Mutating a minibinder against Cmr5

The target is the CRISPR type III-B/RAMP module-associated protein Cmr5 from Caldicellulosiruptor.

Target sequence: MKEEARKEIIKMLVQWADEIGENKNFWKQNRELGKTNIRTTATAILQASCYDEVKLFLEYKGSRKNTGWDKPFNNNTTFANYIINKIEDLRKKVDEKYKEDPTFDKEKEVIELAARFLGYIYWKIYGLVNQKENEERQPQNSNQSPQMKGTNYQGRSDSRQSRS

Starting binder: MSKLIKELIEKYKELKKLYEEAKETGDTTEFKKVFDEFHDILEKYENSPEGNGLAIVVFGLIAAKIFGQIKEIEENN

Folding the sequences together gives this model.
Amino acid sequence: MKEEARKEIIKMLVQWADEIGENKNFWKQNRELGKTNIRTTATAILQASCYDEVKLFLEYKGSRKNTGWDKPFNNNTTFANYIINKIEDLRKKVDEKYKEDPTFDKEKEVIELAARFLGYIYWKIYGLVNQKENEERQPQNSNQSPQMKGTNYQGRSDSRQSRS
Amino acid sequence: MSKLIKELIEKYKELKKLYEEAKETGDTTEFKKVFDEFHDILEKYENSPEGNGLAIVVFGLIAAKIFGQIKEIEENN
């Protein structure tokens, strides 16, 4: 029961990361966020004692100029606020799935899933921010696939371990 | 030890003192000024070749705490 509820939530997080990865122009304009700061933020979140600390950390990140966290991501929402809103939805989902189990540490689960979510974002955008610099100048209707172009083994965003 | 890490540690010591002063007086002017300097040093460290992921996380968490302290004082005054 807990395993199936968590599996459902994880599927939702992967779908959210897919949607976030589709904003390719944002990631091209904010490469240091994608290369490093997403991963270090995921690590920092794991040190949080409660949800309020996760939110405070992301609010701090959004207050820093030119970090990407402060930049518009979607419909006048900064990336920091967009992520805060997603984690609030995650918290509500965890509350709903575990509402009948008062002994379950929901705050720890939210913190761990929030860090996992940022990890999924990192994976989804990895090829875009680390390997696509040389591809920004290619003609658009080339018959080359993204896999052949950036990732014979290295750039297929969907098959990370079977590629070097 | 990185020179930037030594600077971060010294600024953090100064910020701890300024927090107590700002808490007593309600005046965050100097506290915020030195926090901006701490943040600038941290940003320089993050972008440097010597930037260490664990140290970035530790000082980032300190910065978030100080950000929260400033907000708390200003909201209560």

All structures and effects described here were computed, and none was confirmed by experiment.

The first step changed Ala63 to Gly and Ala64 to Glu in the binder's third helix. Both alanines lay against target Tyr60, and Ala64 also met Phe57. The pair was computed to bind far more weakly, so the start remained the working design. No reliable pose emerged. Glycine may have loosened the helix, or glutamate may have forced a charge against the aromatic rings.

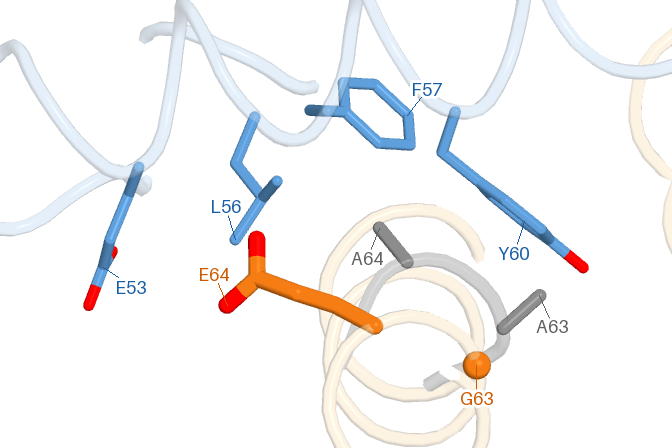
Ala63 to Gly and Ala64 to Glu near target Leu56, Phe57 and Tyr60, with old side chains gray, new ones orange and target residues blue. Each close-up shows one of several predicted models, with close polar atoms joined by dashes; some don't hold up in repeat predictions, and the text doesn't count them.

Next came Tyr12 to Asp in the first helix and Glu72 to Ala in the third, neither position in steady contact with the target. Together they seemed favorable to predicted binding, and this variant became the working design. The new residues made no steady contact either, so the interface does not explain the gain.

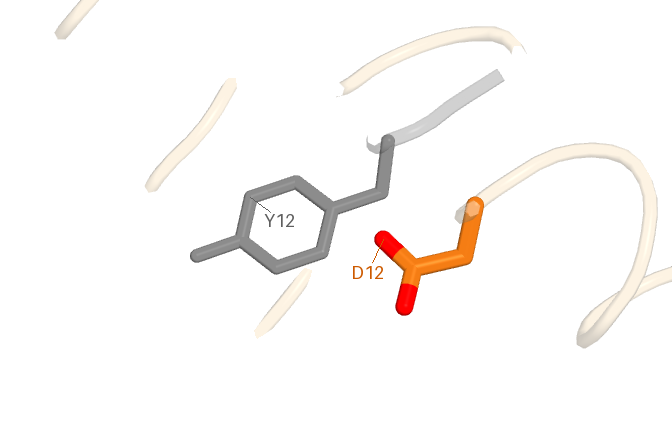
Tyr12 to Asp, with no target residue close enough to draw.

The following step changed Lys16 to Gln in the first helix and Asn52 to Asp in the loop before the third. Neither original residue engaged the target consistently. With these in place, the binder was predicted to underperform the working design, and both were dropped. The replacements also stayed clear of the target, leaving the loss unexplained.

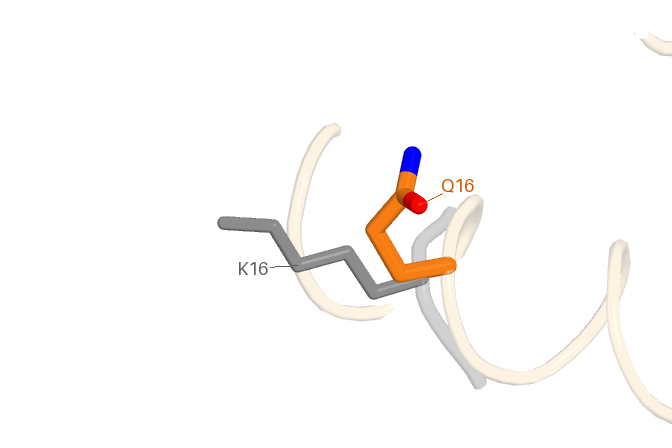
Lys16 to Gln, with no target residue within drawing range.

Phe35 to Tyr was then paired with Leu61 to Phe. Phe35, in the second helix, rested on target Tyr60, while Leu61, in the third, fitted against target Ala44, Gln47 and Phe57. Much weaker binding was computed, and the pair was discarded. The binder could not be placed with confidence. Both mutations add bulk at packed positions, so crowding at either is plausible.

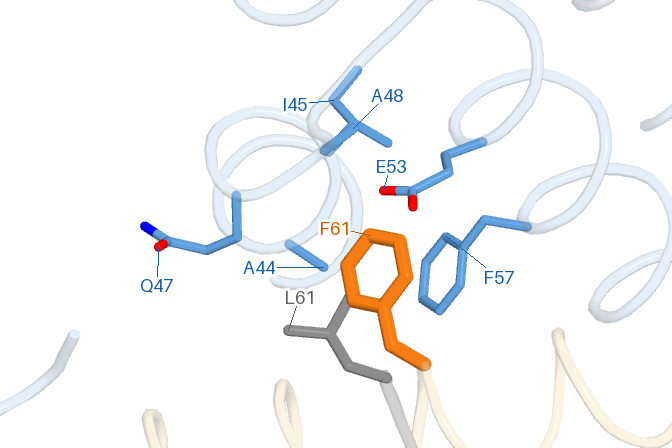
Leu61 to Phe among target Ala44, Ile45, Gln47, Ala48 and Phe57.

Lys16 to Gln, away from the interface, returned alongside Phe35 to His, at the ring touching target Tyr60. The combination appeared unfavorable to predicted binding and was not kept. His35 still lay on Tyr60. A smaller, more polar ring may pack less well, but Gln16 had now featured in both this loss and an earlier one, so histidine cannot be singled out.

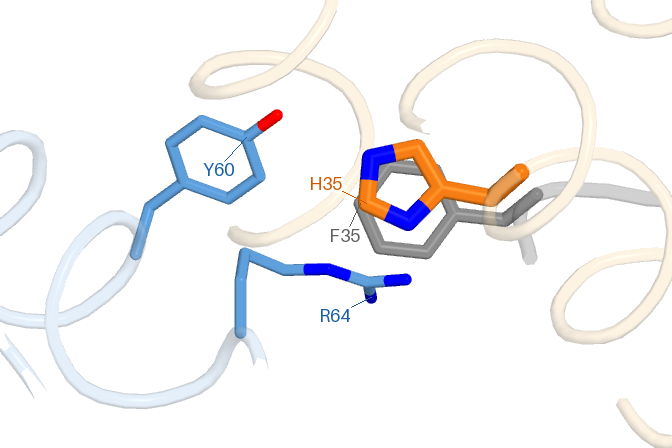
Phe35 to His beside target Tyr60 and Arg64.

Val58 to Asp altered a third-helix residue with no steady target contact. Carrying it, the binder fell far below the working design in the prediction, so valine stayed. No dependable complex was modelled. Valine may support the binder's own core, where a charge would be costly, although the target contacts cannot show this.

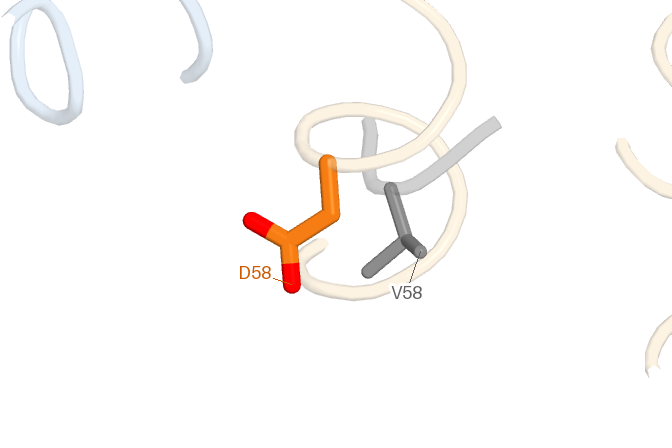
Val58 to Asp, with no target residue near enough to show.

The next step combined Leu54 to Asp and Phe67 to Tyr, both in the third helix. Leu54 had no regular target partner, whereas Phe67 nestled among target Leu56, Glu59, Tyr60 and Ser63. Computed binding was weaker, and both were rejected. Tyr67 retained those neighbors and Asp54 found none, but binder Ile56 lost its contact with target Thr40. Asp54 may have disturbed the start of the helix, though a cost from the tyrosine hydroxyl is also possible.

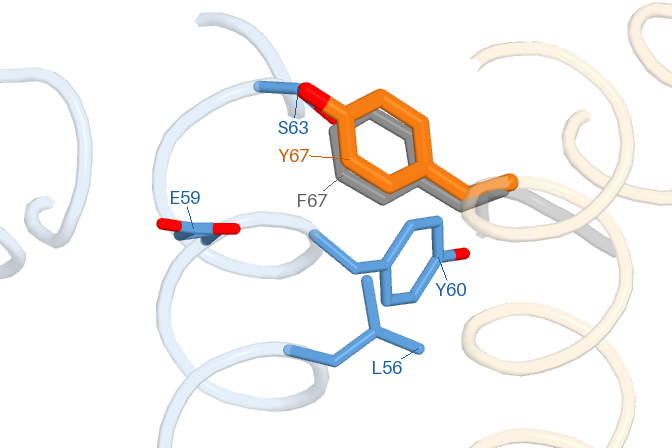
Phe67 to Tyr among target Leu56, Glu59, Tyr60 and Ser63.

Gly60 to Ser added a small side chain where the third helix only grazed target Phe57 and Tyr60. It seemed inconsequential for predicted binding, and the working design kept glycine. Ser60 did settle against Phe57, suggesting room for a small group that brought little benefit by itself.

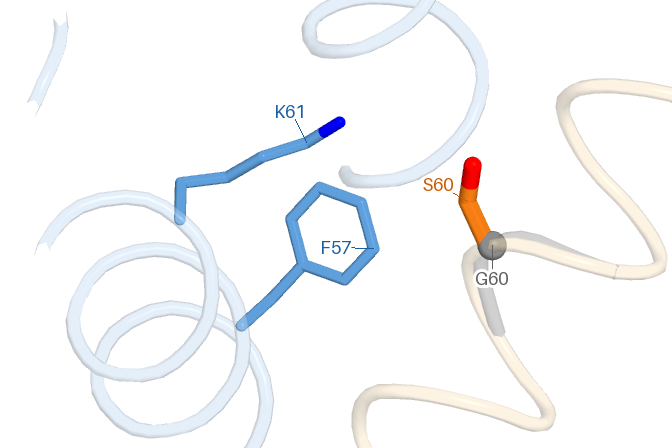
Gly60 to Ser near target Phe57 and Lys61, with the old binder laid onto the new pose.

Val57 to Glu replaced a third-helix side chain seated on target Thr43 and Ala44. With glutamate there, the binder was predicted to do far worse than the working design, so valine was retained. The pose became uncertain. Those target side chains suit a compact nonpolar partner and probably could not accommodate a longer, charged one.

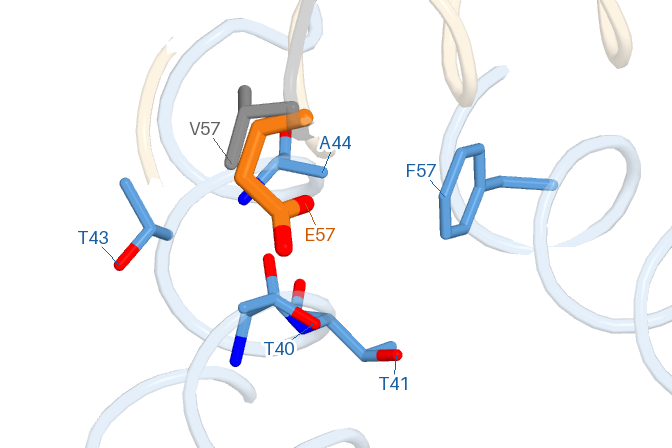
Val57 to Glu near target Thr40, Thr43 and Ala44, with the variant laid onto the earlier design's pose.

Gly53 to Asp followed, at the start of the third helix, where glycine had no lasting target contact. Tighter binding was computed, and the mutation joined the working design. Asp53 formed a salt bridge with target Arg39 and leaned on Thr40. That charge pairing probably accounts for the gain, and aspartate also tends to stabilize a helix's first turn.

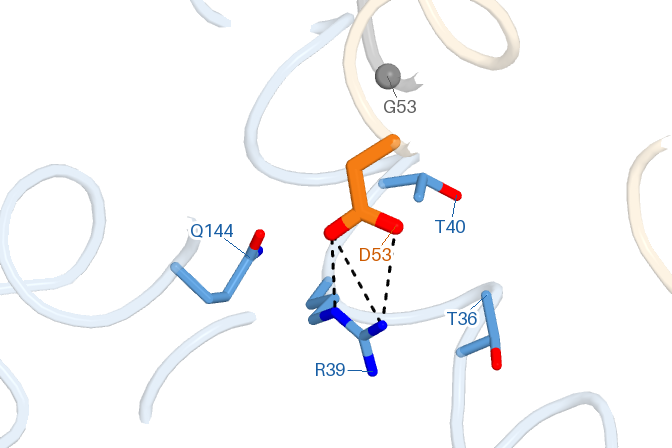
Gly53 to Asp near target Thr36, Arg39 and Thr40.

His39 to Val was then tried with Val57 to Phe. His39, in the second helix, hydrogen-bonded to target Tyr60 and lay against Arg64, while Val57 covered target Thr40, Thr43 and Ala44. The pair looked strongly unfavorable to predicted binding and was set aside. No convincing pose remained. Valine cannot supply histidine's hydrogen bond, and phenylalanine may be too large for position 57; either could have been responsible.

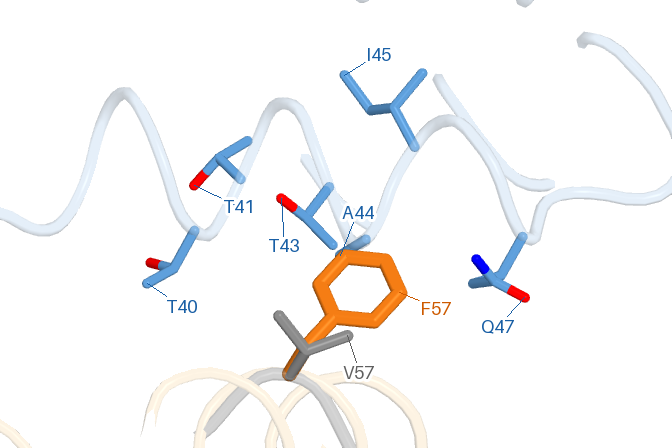
Val57 to Phe near target Thr40, Thr43, Ala44 and Gln47, with the variant laid onto the earlier design's pose.

Phe67 to Thr removed the binder ring that lay among target Leu56, Glu59, Tyr60 and Ser63. With threonine in place, predicted binding fell far short of the working design, which kept phenylalanine. The binder had no trustworthy placement. Since tyrosine had preserved these contacts, the site probably needs the reach and broad surface of a ring.

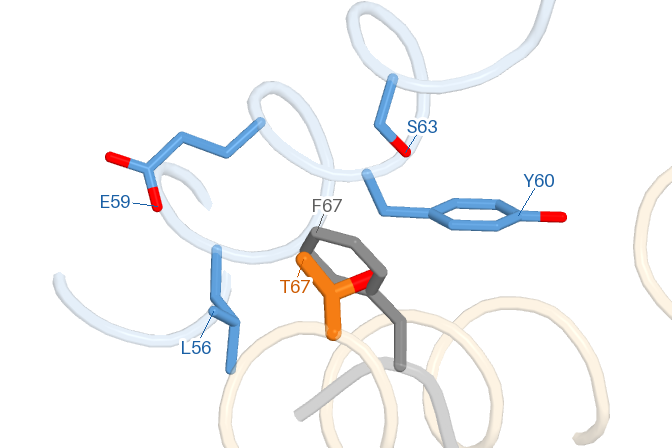
Phe67 to Thr beside target Leu56, Glu59, Tyr60 and Ser63.

Another step changed Gly60 to Phe and Gly68 to Ile along the third helix. Gly60 brushed target Phe57 and Tyr60, and Gly68 just reached target Leu56. The calculation gave far weaker binding, and neither was adopted. The complex could not be modelled confidently. Glycines allow helices to approach closely, and a large side chain at either position may have held them apart.

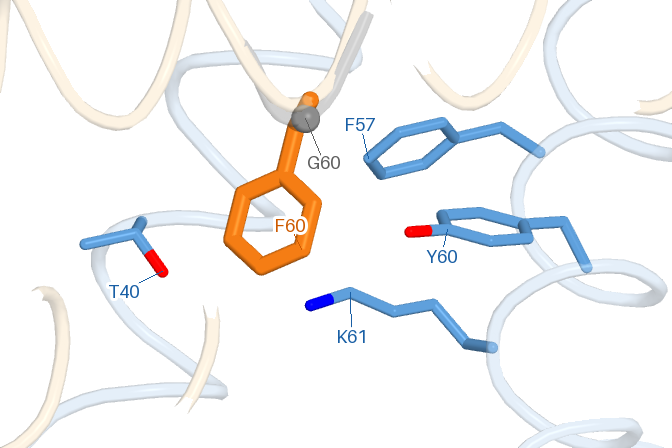
Gly60 to Phe near target Thr40, Phe57, Tyr60 and Lys61.

Glu43 to Asp shortened a second-helix side chain in marginal contact with target Lys65 and Asn66. This appeared to make little difference to predicted binding, and glutamate stayed. Asp43 had no steady target partner, which suggests that the original contacts contributed little.

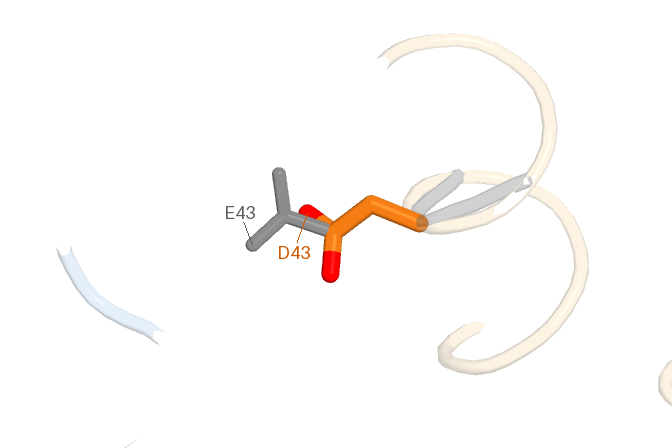
Glu43 to Asp, with the old binder laid onto the new pose and no target residue close enough to draw.

Val57 to Asn was next combined with Gly60 to Trp. The valine sat on target Thr40, Thr43 and Ala44, and the glycine skimmed target Phe57 and Tyr60. So mutated, the binder was predicted to trail the working design badly, and both were abandoned. No pose was well supported. Asparagine makes a nonpolar contact polar, and tryptophan probably overfills a space that had accepted serine, but their effects cannot be separated.

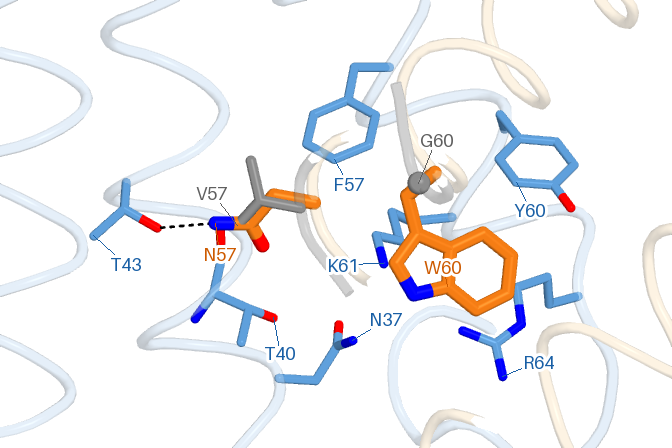
Val57 to Asn and Gly60 to Trp near target Thr40, Thr43, Phe57 and Tyr60.

Phe35 to Tyr reappeared with Ala63 to Pro, both at positions touching target Tyr60. Computed binding was much weaker, leaving the working design unchanged. Both new residues still met Tyr60, and binder His39 gained a hydrogen bond to target Arg64, but binder Leu61 lost target Ala44 and Phe57. Proline may have distorted the third helix and displaced Leu61. However, Tyr35 had also been part of an earlier large loss and may have contributed.

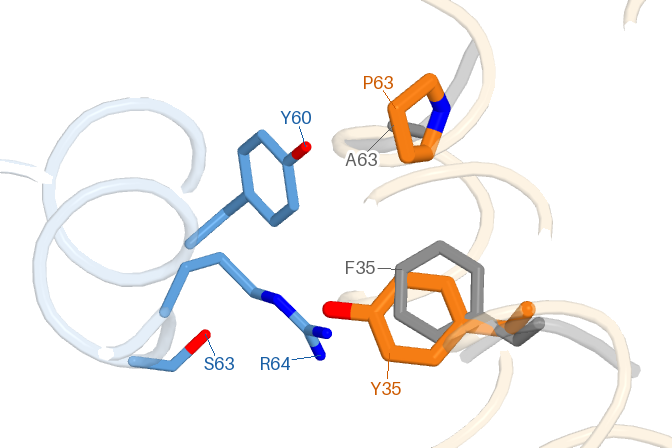
Phe35 to Tyr and Ala63 to Pro near target Tyr60, Ser63 and Arg64.

Phe35 to Asp was then made with Ser48 to Asn. Phe35 lay on target Tyr60, while Ser48, in a loop, had no consistent target contact. The two seemed highly unfavorable to predicted binding and were not retained. The binder's position was left unresolved. Replacing an aromatic contact with a short, charged side chain is the likelier cause, though the loop mutation was not tested alone.

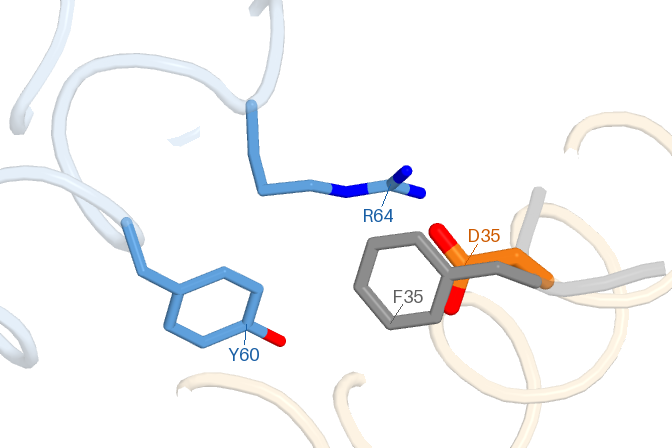
Phe35 to Asp beside target Tyr60 and Arg64.

Asn52 to Asp and Gly60 to Ser were then brought together. Loop residue Asn52 had no steady target partner, and Gly60 lightly touched target Phe57 and Tyr60. With both in place, the binder was predicted to outperform the working design and replaced it. Ser60 packed against Phe57, while Asp52 stayed off the target. Elsewhere, binder Glu46 gained contact with target Thr36 and a hydrogen bond to Thr40, and binder Asn47 met target Glu32. The end of the second helix may therefore have settled closer. Serine alone had been neutral, and Asp52 had lost when paired with Gln16, both before Asp53 was present, so neither mutation earns sole credit.

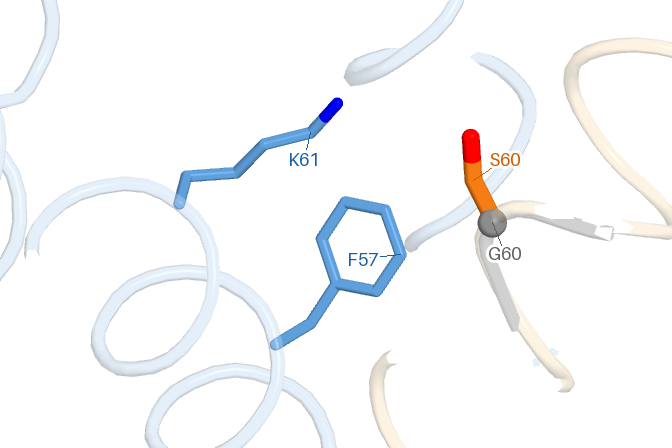
Gly60 to Ser beside target Phe57 and Lys61.

That variant was the best overall, carrying Tyr12 to Asp, Asn52 to Asp, Gly53 to Asp, Gly60 to Ser and Glu72 to Ala. It had a confidently modelled interface and was predicted to bind far better than the start.

Final binder: MSKLIKELIEKDKELKKLYEEAKETGDTTEFKKVFDEFHDILEKYENSPEGDDLAIVVFSLIAAKIFGQIKAIEENN

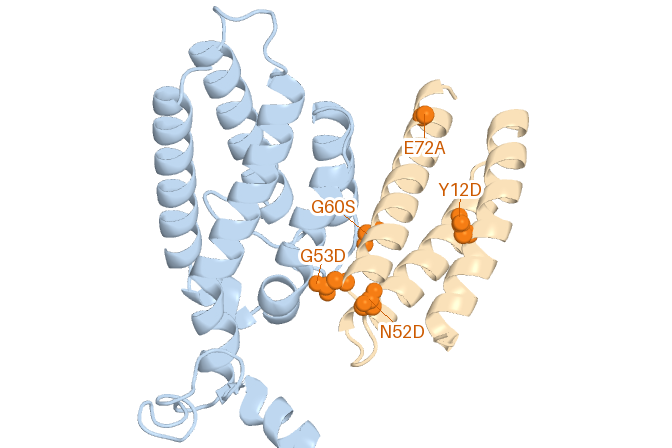
The whole final complex, with the target pale blue, the binder pale orange and side chains that differ from the start as orange spheres.

Against this target, the predictions favor a closely fitted, largely nonpolar center. Binder Val57 supplies a compact side chain for target Thr40, Thr43 and Ala44, and Leu61 an aliphatic one for target Ala44, Gln47 and Phe57. Small residues at binder positions 60, 63 and 64 lie against target Phe57 and Tyr60. Binder Phe35 and Phe67 bring rings to that same tyrosine, and His39 hydrogen-bonds to it. The clearest evidence is for keeping Val57 and Phe67, since the other central preferences rest mostly on paired mutations.

At the rim, the predictions favor complementary polar groups, above all binder Asp53 opposite target Arg39. The final model also paired binder Asp36 with target Arg64 and binder Lys71 with target Glu59, while binder Glu46 hydrogen-bonded to target Asn37 and Thr40, though these binder positions were never varied. The predictions argue against charge at binder position 57 or its neighbor 58 and against a small residue at 67. More tentatively, they disfavor charge at 35 or 64, bulky side chains at 57, 60, 61 or 68, and proline or glycine at 63.